# Side-chain requirements of a minibinder against a Mub B2-like domain

The target is a Mub B2-like domain-containing protein from Lacticaseibacillus thailandensis, possibly represented here by a single domain. Its binding site runs along an exposed strand edge, where charged side chains lie beside aromatic and aliphatic ones. Every structure and binding effect described here is a computational prediction, not a measurement.

Target sequence: MTLTVYYYPATITVNPQTPAGDDPSQVGPQGPGTPVDPDDPDGPKYPAGVDTASLNRTATETVRFINGDTGATVAPSKTATITYHRTASVDVATGTVTYGAWETDNNTFAAVPAATKAGLTPD

Starting 72-residue minibinder: RRRRRREVVVTIRTRRPDGIIVEREIVIEIDSPPPSIPGEILKLPTPEGTIRIEIFPNDDDDIDAVITARPR

The two are predicted to dock like this:
Amino acid sequence: MTLTVYYYPATITVNPQTPAGDDPSQVGPQGPGTPVDPDDPDGPKYPAGVDTASLNRTATETVRFINGDTGATVAPSKTATITYHRTASVDVATGTVTYGAWETDNNTFAAVPAATKAGLTPD
Amino acid sequence: RRRRRREVVVTIRTRRPDGIIVEREIVIEIDSPPPSIPGEILKLPTPEGTIRIEIFPNDDDDIDAVITARPR
């Protein structure tokens, strides 16, 4: 008779920027219903809310340069994509998900220097 | 689901000493992913100042947002 006993961490951290590693309590994004341990398909499953789509958010930025006296455009606009990521903590016993704060992957938006004399040509 | 996609649009206008207005428009599509409970916070550390966007889901698949600005 073989008795197999499975042990799970009480919590698992899911991080969209976690590289592959050996720590079962620190993983990358997971689809809902994925077994926490592939060797225990009847064991706990990841809940909804820890997949890539749930741990990333995107914003789009457009910067325009306008003559404040005339309303005319004075330089071409600039655009950027702003990405955010967050971590999740999964309580393995209950499937409860708790999220960390959204952090930006790029905290430099389209370059707009502080006010300069003579114009708008940003570096 | 057949609802319209929801987005938050933040527009920041800063008048520079040289008289140029810098208008920064930020569009966040908030249905991808939907906001969490309790509300979630996005911080935009722009050169003109930090913008804090707090997004709340509601019961009718609508989104509420609170926007606070701290200029530089």
């Amino acid at each position: 008779m073989t008795l197999t006993v499975y042990y799970y961490p009480a919590t698992i951290t899911v991080n969209p920027q976690t590289p592959a590693g050996d720590d079962p309590s620190q993983v990358g994004p997971q689809g809902p219903g994925t077994p926490v341990d592939p060797d225990d398909p009847d064991g706990p499953k990841y809940p909804a809310g820890v997949d890539t789509a749930s741990l990333n958010r995107t914003a789009t930025e457009t910067v325009r340069f306008i003559n404040g006296d005339t309303g005319a455009t004075v330089a071409p606009s600039k655009t950027a994509t702003i990405t955010y990521h967050r971590t999740a903590s999964v309580d393995v016993a209950t499937g409860t998900v708790t999220y960390g704060a959204w952090e930006t992957d790029n905290n430099t938006f389209a370059a707009v220097p502080a006010a300069t004399k003579a114009g708008l040509t940003p570096d | 689901r057949r609802r319209r996609r929801r987005e938050v649009v933040v527009t920041i206008r800063t008048r520079r000493p040289d008289g140029i207005i810098v208008e920064r428009e930020i569009v966040i599509e908030i249905d991808s992913p939907p906001p969490s409970i309790p509300g979630e916070i996005l911080k935009l550390p722009t050169p003109e100042g930090t913008i804090r966007i707090e997004i709340f889901p509601n019961d009718d698949d609508d989104i509420d947002a609170v926007i606070t600005a701290r200029p530089r």

The binder's second strand initially pairs with the target backbone between T60 and G68, while its third lies against target Y84, W102 and F109. Each variant is made from the incumbent, the best design so far. Substitutions always refer to the binder.

## 1. I21W+S32Q+I41L+L42I

I21 pairs with the backbone of target I66, L42 rests on target R57, Y84 and W102, and S32 and I41 are peripheral. The prediction is a large regression from the incumbent. No reliable pose emerges; bulky tryptophan or branched isoleucine may fit poorly, but their effects cannot be separated.

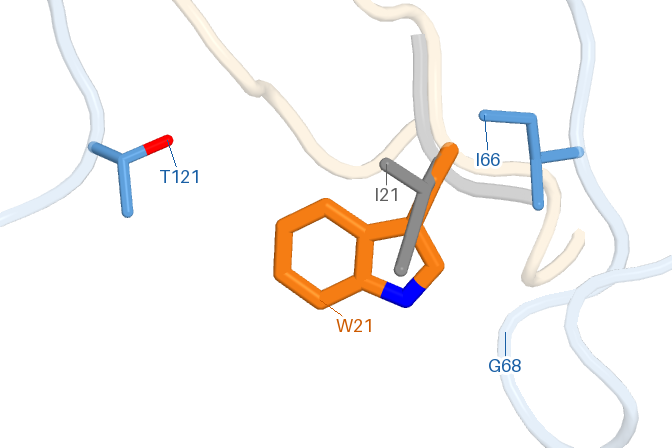
I21W beside target I66, G68 and T121, with the old side chain gray, the new one orange and target residues blue. Each close-up shows one of several predicted models, with close polar atoms joined by dashes; a bond that most other predictions lack is treated as absent in the text.

## 2. V22R+E23D+R24K+I26M

V22 touches target F65 and V112, E23 and R24 form salt bridges with target R64 and E61 respectively, and I26 meets E61. The predicted effect on binding is severely detrimental. The binder cannot be placed confidently, perhaps because a charge enters a nonpolar patch while both bridging side chains shorten.

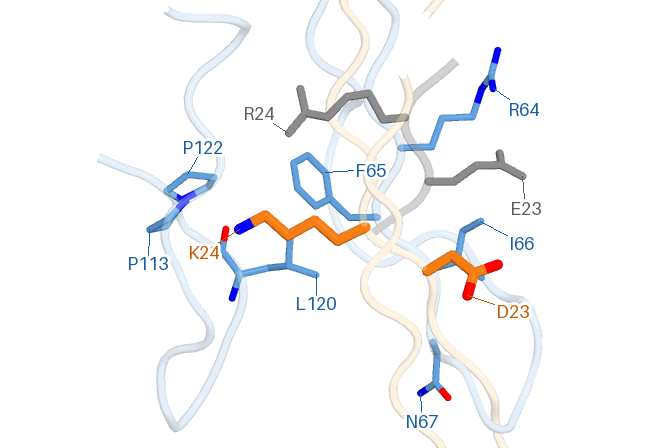
R24K and E23D, overlaid on the earlier pose, near target R64, F65 and I66.

## 3. P17V+G19T+R24Y+P45W

G19 hydrogen-bonds to the backbone of target G68, R24 bridges to target E61, P45 touches target F109, and P17 has no regular partner. According to the prediction, the variant is far worse at holding the target. Its pose is uncertain. Tyrosine cannot supply a salt bridge, and replacing proline and glycine could disturb the turn before the second strand.

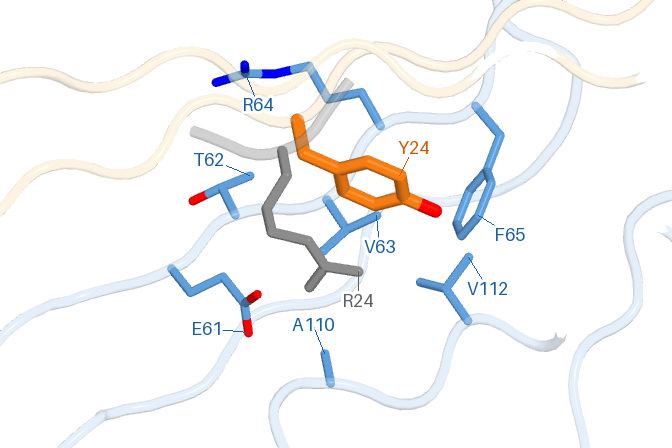
R24Y, overlaid on the earlier pose, near target E61, V63 and F65.

## 4. E25K+E40Q

E25 forms a salt bridge with target R64; E40 bridges to target R57 and R86 and hydrogen-bonds to W102. Once both are replaced, the modelled interaction is greatly undermined. K25 keeps the backbone pairing, but Q40 only grazes the target and the salt bridges vanish. This arginine-rich surface probably needs acidic partners.

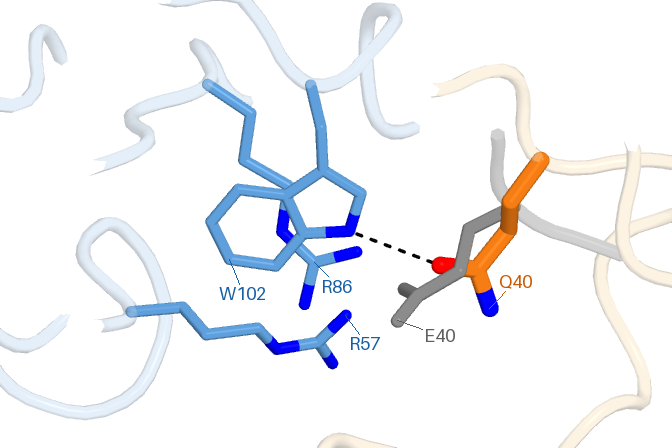
E40Q beside target R57, R86 and W102.

## 5. R15M+V27L+I41V+E48K

R15 touches target G68, V27 pairs with target T60, and I41 and E48 brush target W102 and V112 respectively. The prediction is a regression. L27 keeps its pairing and V41 gains a backbone bond to W102, but M15 and K48 lack steady contacts. Binder V22 and P33 also lose contacts, which may outweigh the gains.

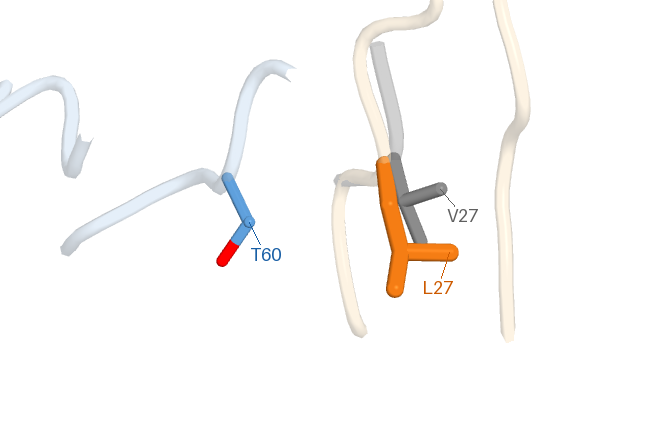
V27L beside target T60.

## 6. V22I+L42I

V22 lies against target F65 and V112, and L42 against target R57, Y84 and W102. The computed effect on binding is detrimental. I22 keeps both partners, whereas I42 loses Y84 and the pose shifts. Branching closer to the backbone may suit this aromatic surface less well, although V22I could also contribute.

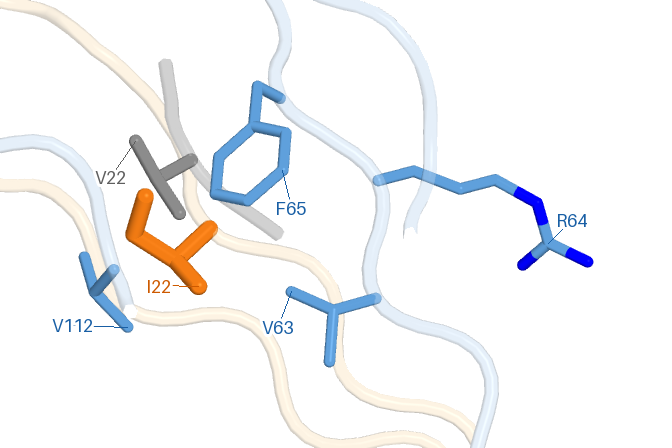
V22I beside target V63, R64, F65 and V112.

## 7. E23N+I30L+S32L+P45L

E23 bridges to target R64 and touches I66, P45 rests on target F109, and I30 and S32 skim target R57. According to the prediction, these substitutions make the binder worse at holding the target. L30 settles against R57, and L45 gains backbone hydrogen bonds to target N107 and F109. Neutral N23, however, keeps only its backbone pairing, a plausible cost.

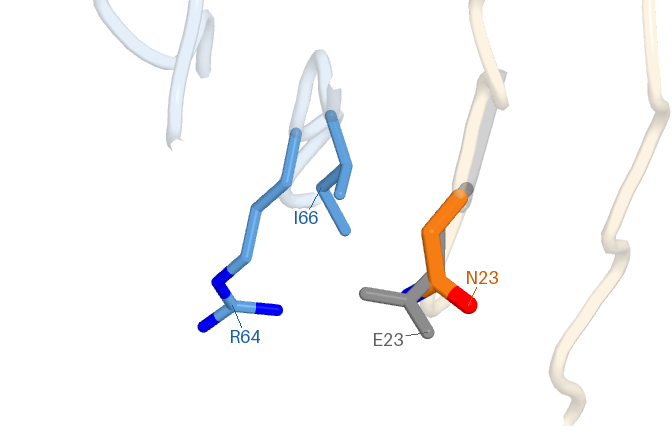
E23N beside target R64 and I66.

## 8. I37D+P45E

I37 has no steady partner, and P45 lies on target F109. Once these substitutions are made, the predicted interaction is strengthened, and the variant becomes the incumbent. D37 remains unengaged, while E45 touches target T108 and forms backbone hydrogen bonds with N107 and F109. Binder I26 moves from target E61 to F109.

Proline lacks an amide hydrogen, so its removal probably lets the third strand pair. Leucine made the same bonds in variant 7, suggesting that they do not require glutamate and do not guarantee a gain. A contribution from D37 remains possible.

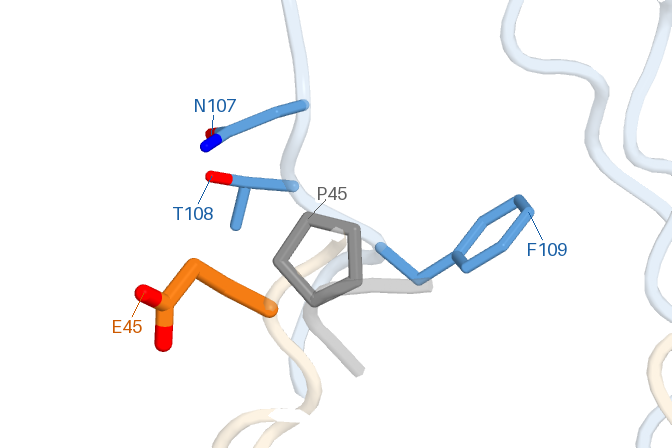
P45E beside target N107, T108 and F109.

## 9. R15H+V22T+I26V+L42K

In the new incumbent, R15 bridges to target D69, while V22, I26 and L42 cover target F65, F109 and the Y84/W102 pair respectively. The prediction is a large regression. The binder adopts a different pose, with H15 against target Y7, Y8 and D37 and the other new residues disengaged. Smaller or more polar side chains probably cannot hold the aromatic patches.

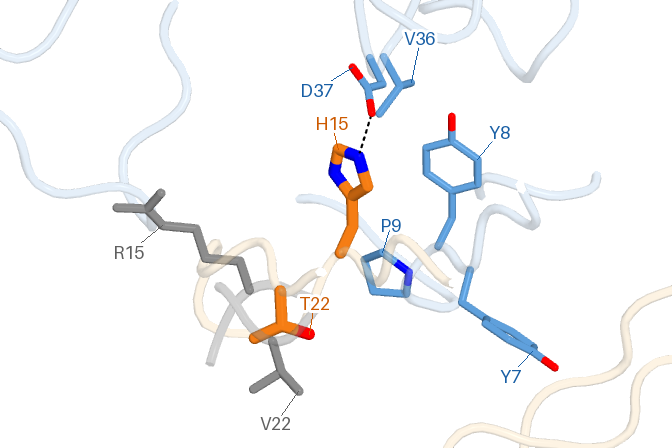
R15H and V22T, with the old binder overlaid on the new pose, and target Y7, Y8 and D37.

## 10. I26M+E45P

I26 touches target F109, and E45 pairs with the backbone of target N107 and F109. The predicted effect on binding is detrimental. M26 still reaches F109, but the restored proline loses the pairing. This supports the backbone explanation for variant 8, although the methionine prevents a clean test.

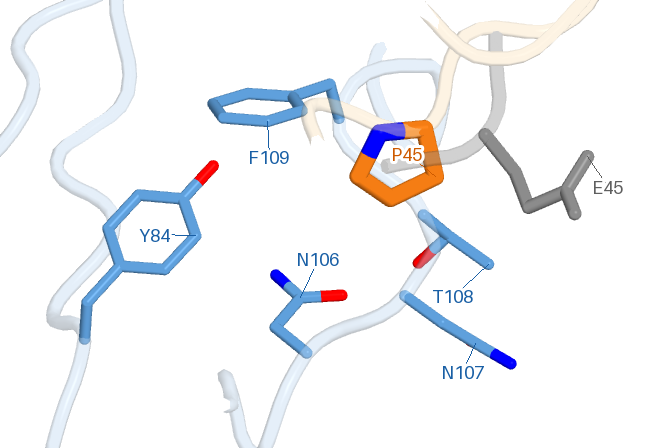
E45P near target Y84, N107, T108 and F109.

## 11. I21Q+R24W

I21 pairs with target I66 and touches G68; R24 lies across target V63 and bridges to E61. According to the prediction, the variant holds the target far less well. No dependable pose is found. Tryptophan adds bulk and removes the charge, while glutamine is less inclined than isoleucine to form a strand; either could matter.

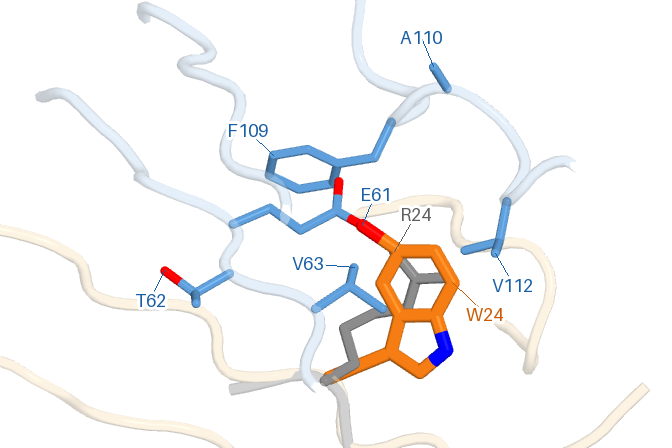
R24W near target E61, V63 and F109.

## 12. I21L+R24M

The same residues, I21 beside target I66 and R24 beside target E61, now receive flexible nonpolar replacements. Once these are made, the computed interaction is severely undermined, again without a trustworthy pose. Methionine is slender, so bulk alone seems an insufficient explanation. Arginine's charged tip, isoleucine's shape, or both may be needed.

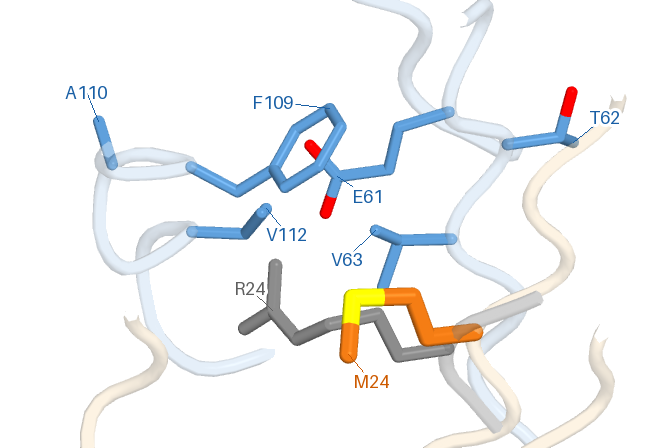
R24M near target E61, V63 and F109.

## 13. E23I+I26M+L42I+P47S

E23 bridges to target R64, I26 touches target F109, L42 covers target Y84 and W102, and P47 rests on target A110 and A111. The prediction is a large regression. M26 keeps F109, but I42 leaves both aromatic rings for R57 and S47 makes little contact. I23 cannot form a salt bridge, and binder E25 loses its own to R64. These losses probably accumulate.

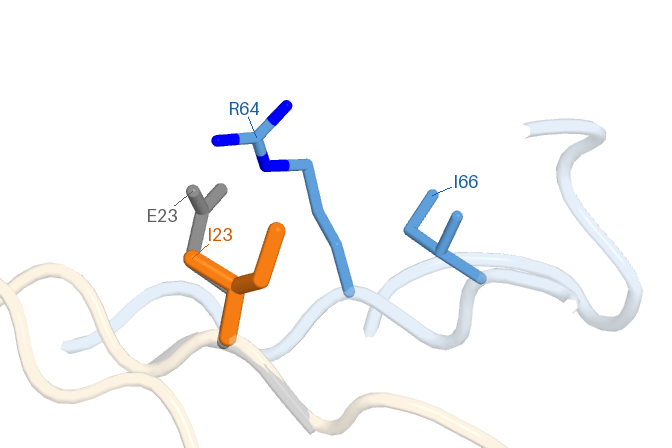
E23I beside target R64 and I66.

## 14. R15L+E25D+I26L+G39R

R15 contacts target G68 and D69, E25 bridges to target R64, I26 touches target F109, and G39 has no steady partner. The predicted effect on binding is favorable, and all four substitutions enter the incumbent. L15 and R39 have no regular contacts, D25 keeps the bridge, and L26 lies against target E61. Binder E29 gains backbone pairing with target T58, and S32 hydrogen-bonds to target A53. The longer pairing may help, though it also appeared in the weaker variants 10 and 13.

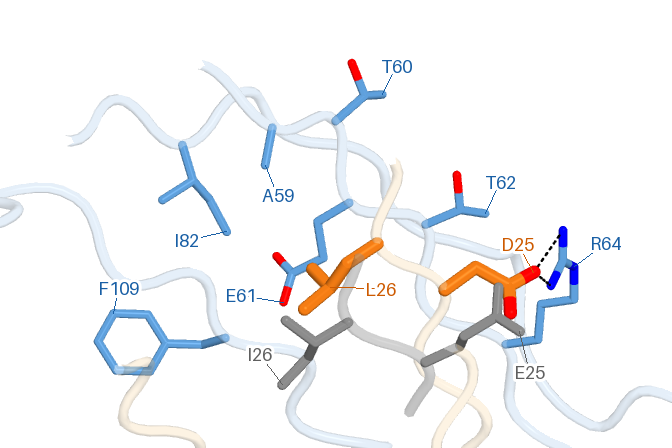
E25D and I26L near target E61, T62, R64 and F109.

## 15. D25E+L26I

D25 bridges to target R64 and L26 touches target E61; both revert here, while L15 and R39 remain. According to the prediction, the reversal makes the binder worse at holding the target. E25 keeps the bridge and I26 returns to target F109, but binder E29 no longer pairs with target T58. D25 and L26 therefore appear useful as a pair, perhaps by aligning the end of the strand.

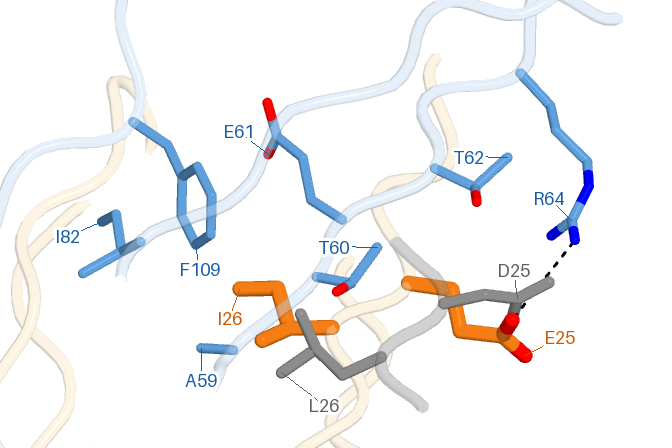
D25E and L26I near target E61, T62, R64 and F109.

## 16. R16Q+L44I

R16 only brushes target V112, whereas L44 sits against target I82 and N107. Once both are replaced, the predicted interaction is greatly undermined. Q16 touches target T116 and I44 shifts to target F109, while binder E29 and S32 lose their hydrogen bonds to the target. Altered packing at position 44 may displace the neighboring strand, though R16Q cannot be excluded.

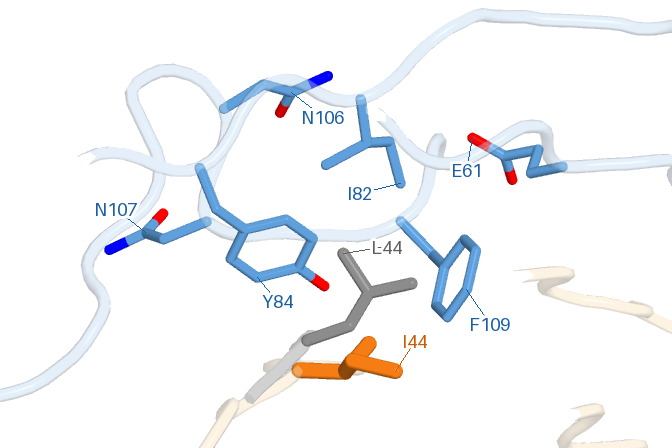
L44I near target I82, Y84, N107 and F109.

## What the target wants from a binder

The best design is variant 14, which carries R15L+E25D+I26L+I37D+G39R+P45E. It is predicted to bind far better than the starting design, with a confidently modelled interface.

Final sequence: RRRRRREVVVTIRTLRPDGIIVERDLVIEIDSPPPSDPREILKLETPEGTIRIEIFPNDDDDIDAVITARPR

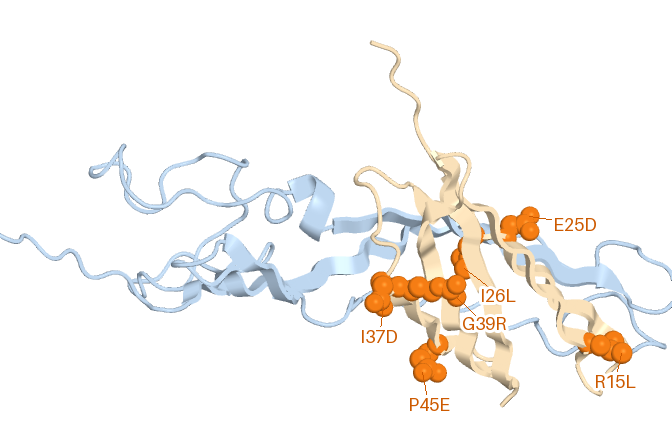
The final complex, with the target pale blue, the binder pale orange and side chains that differ from the start as orange spheres.

The predictions favor a binder strand whose residues 19 to 29 pair with the target backbone from G68 to T58. They favor complementary charges: binder E23 and D25 against target R64, binder R24 against target E61, and binder E40 against target R57 and R86.

Nonpolar shape also appears to matter. The preferred binder residues are I21 by target G68, V22 on F65, L26 on E61, L42 on Y84 and W102, and L44 on I82 and N107. A non-proline residue is favored at binder position 45, although its backbone bonds are not among the final design's main contacts.

The predictions argue against removing the bridging charges, placing polar residues on the aromatic patches, and treating leucine and isoleucine as interchangeable. Because no substitution was tested alone, these preferences remain inferences from combinations.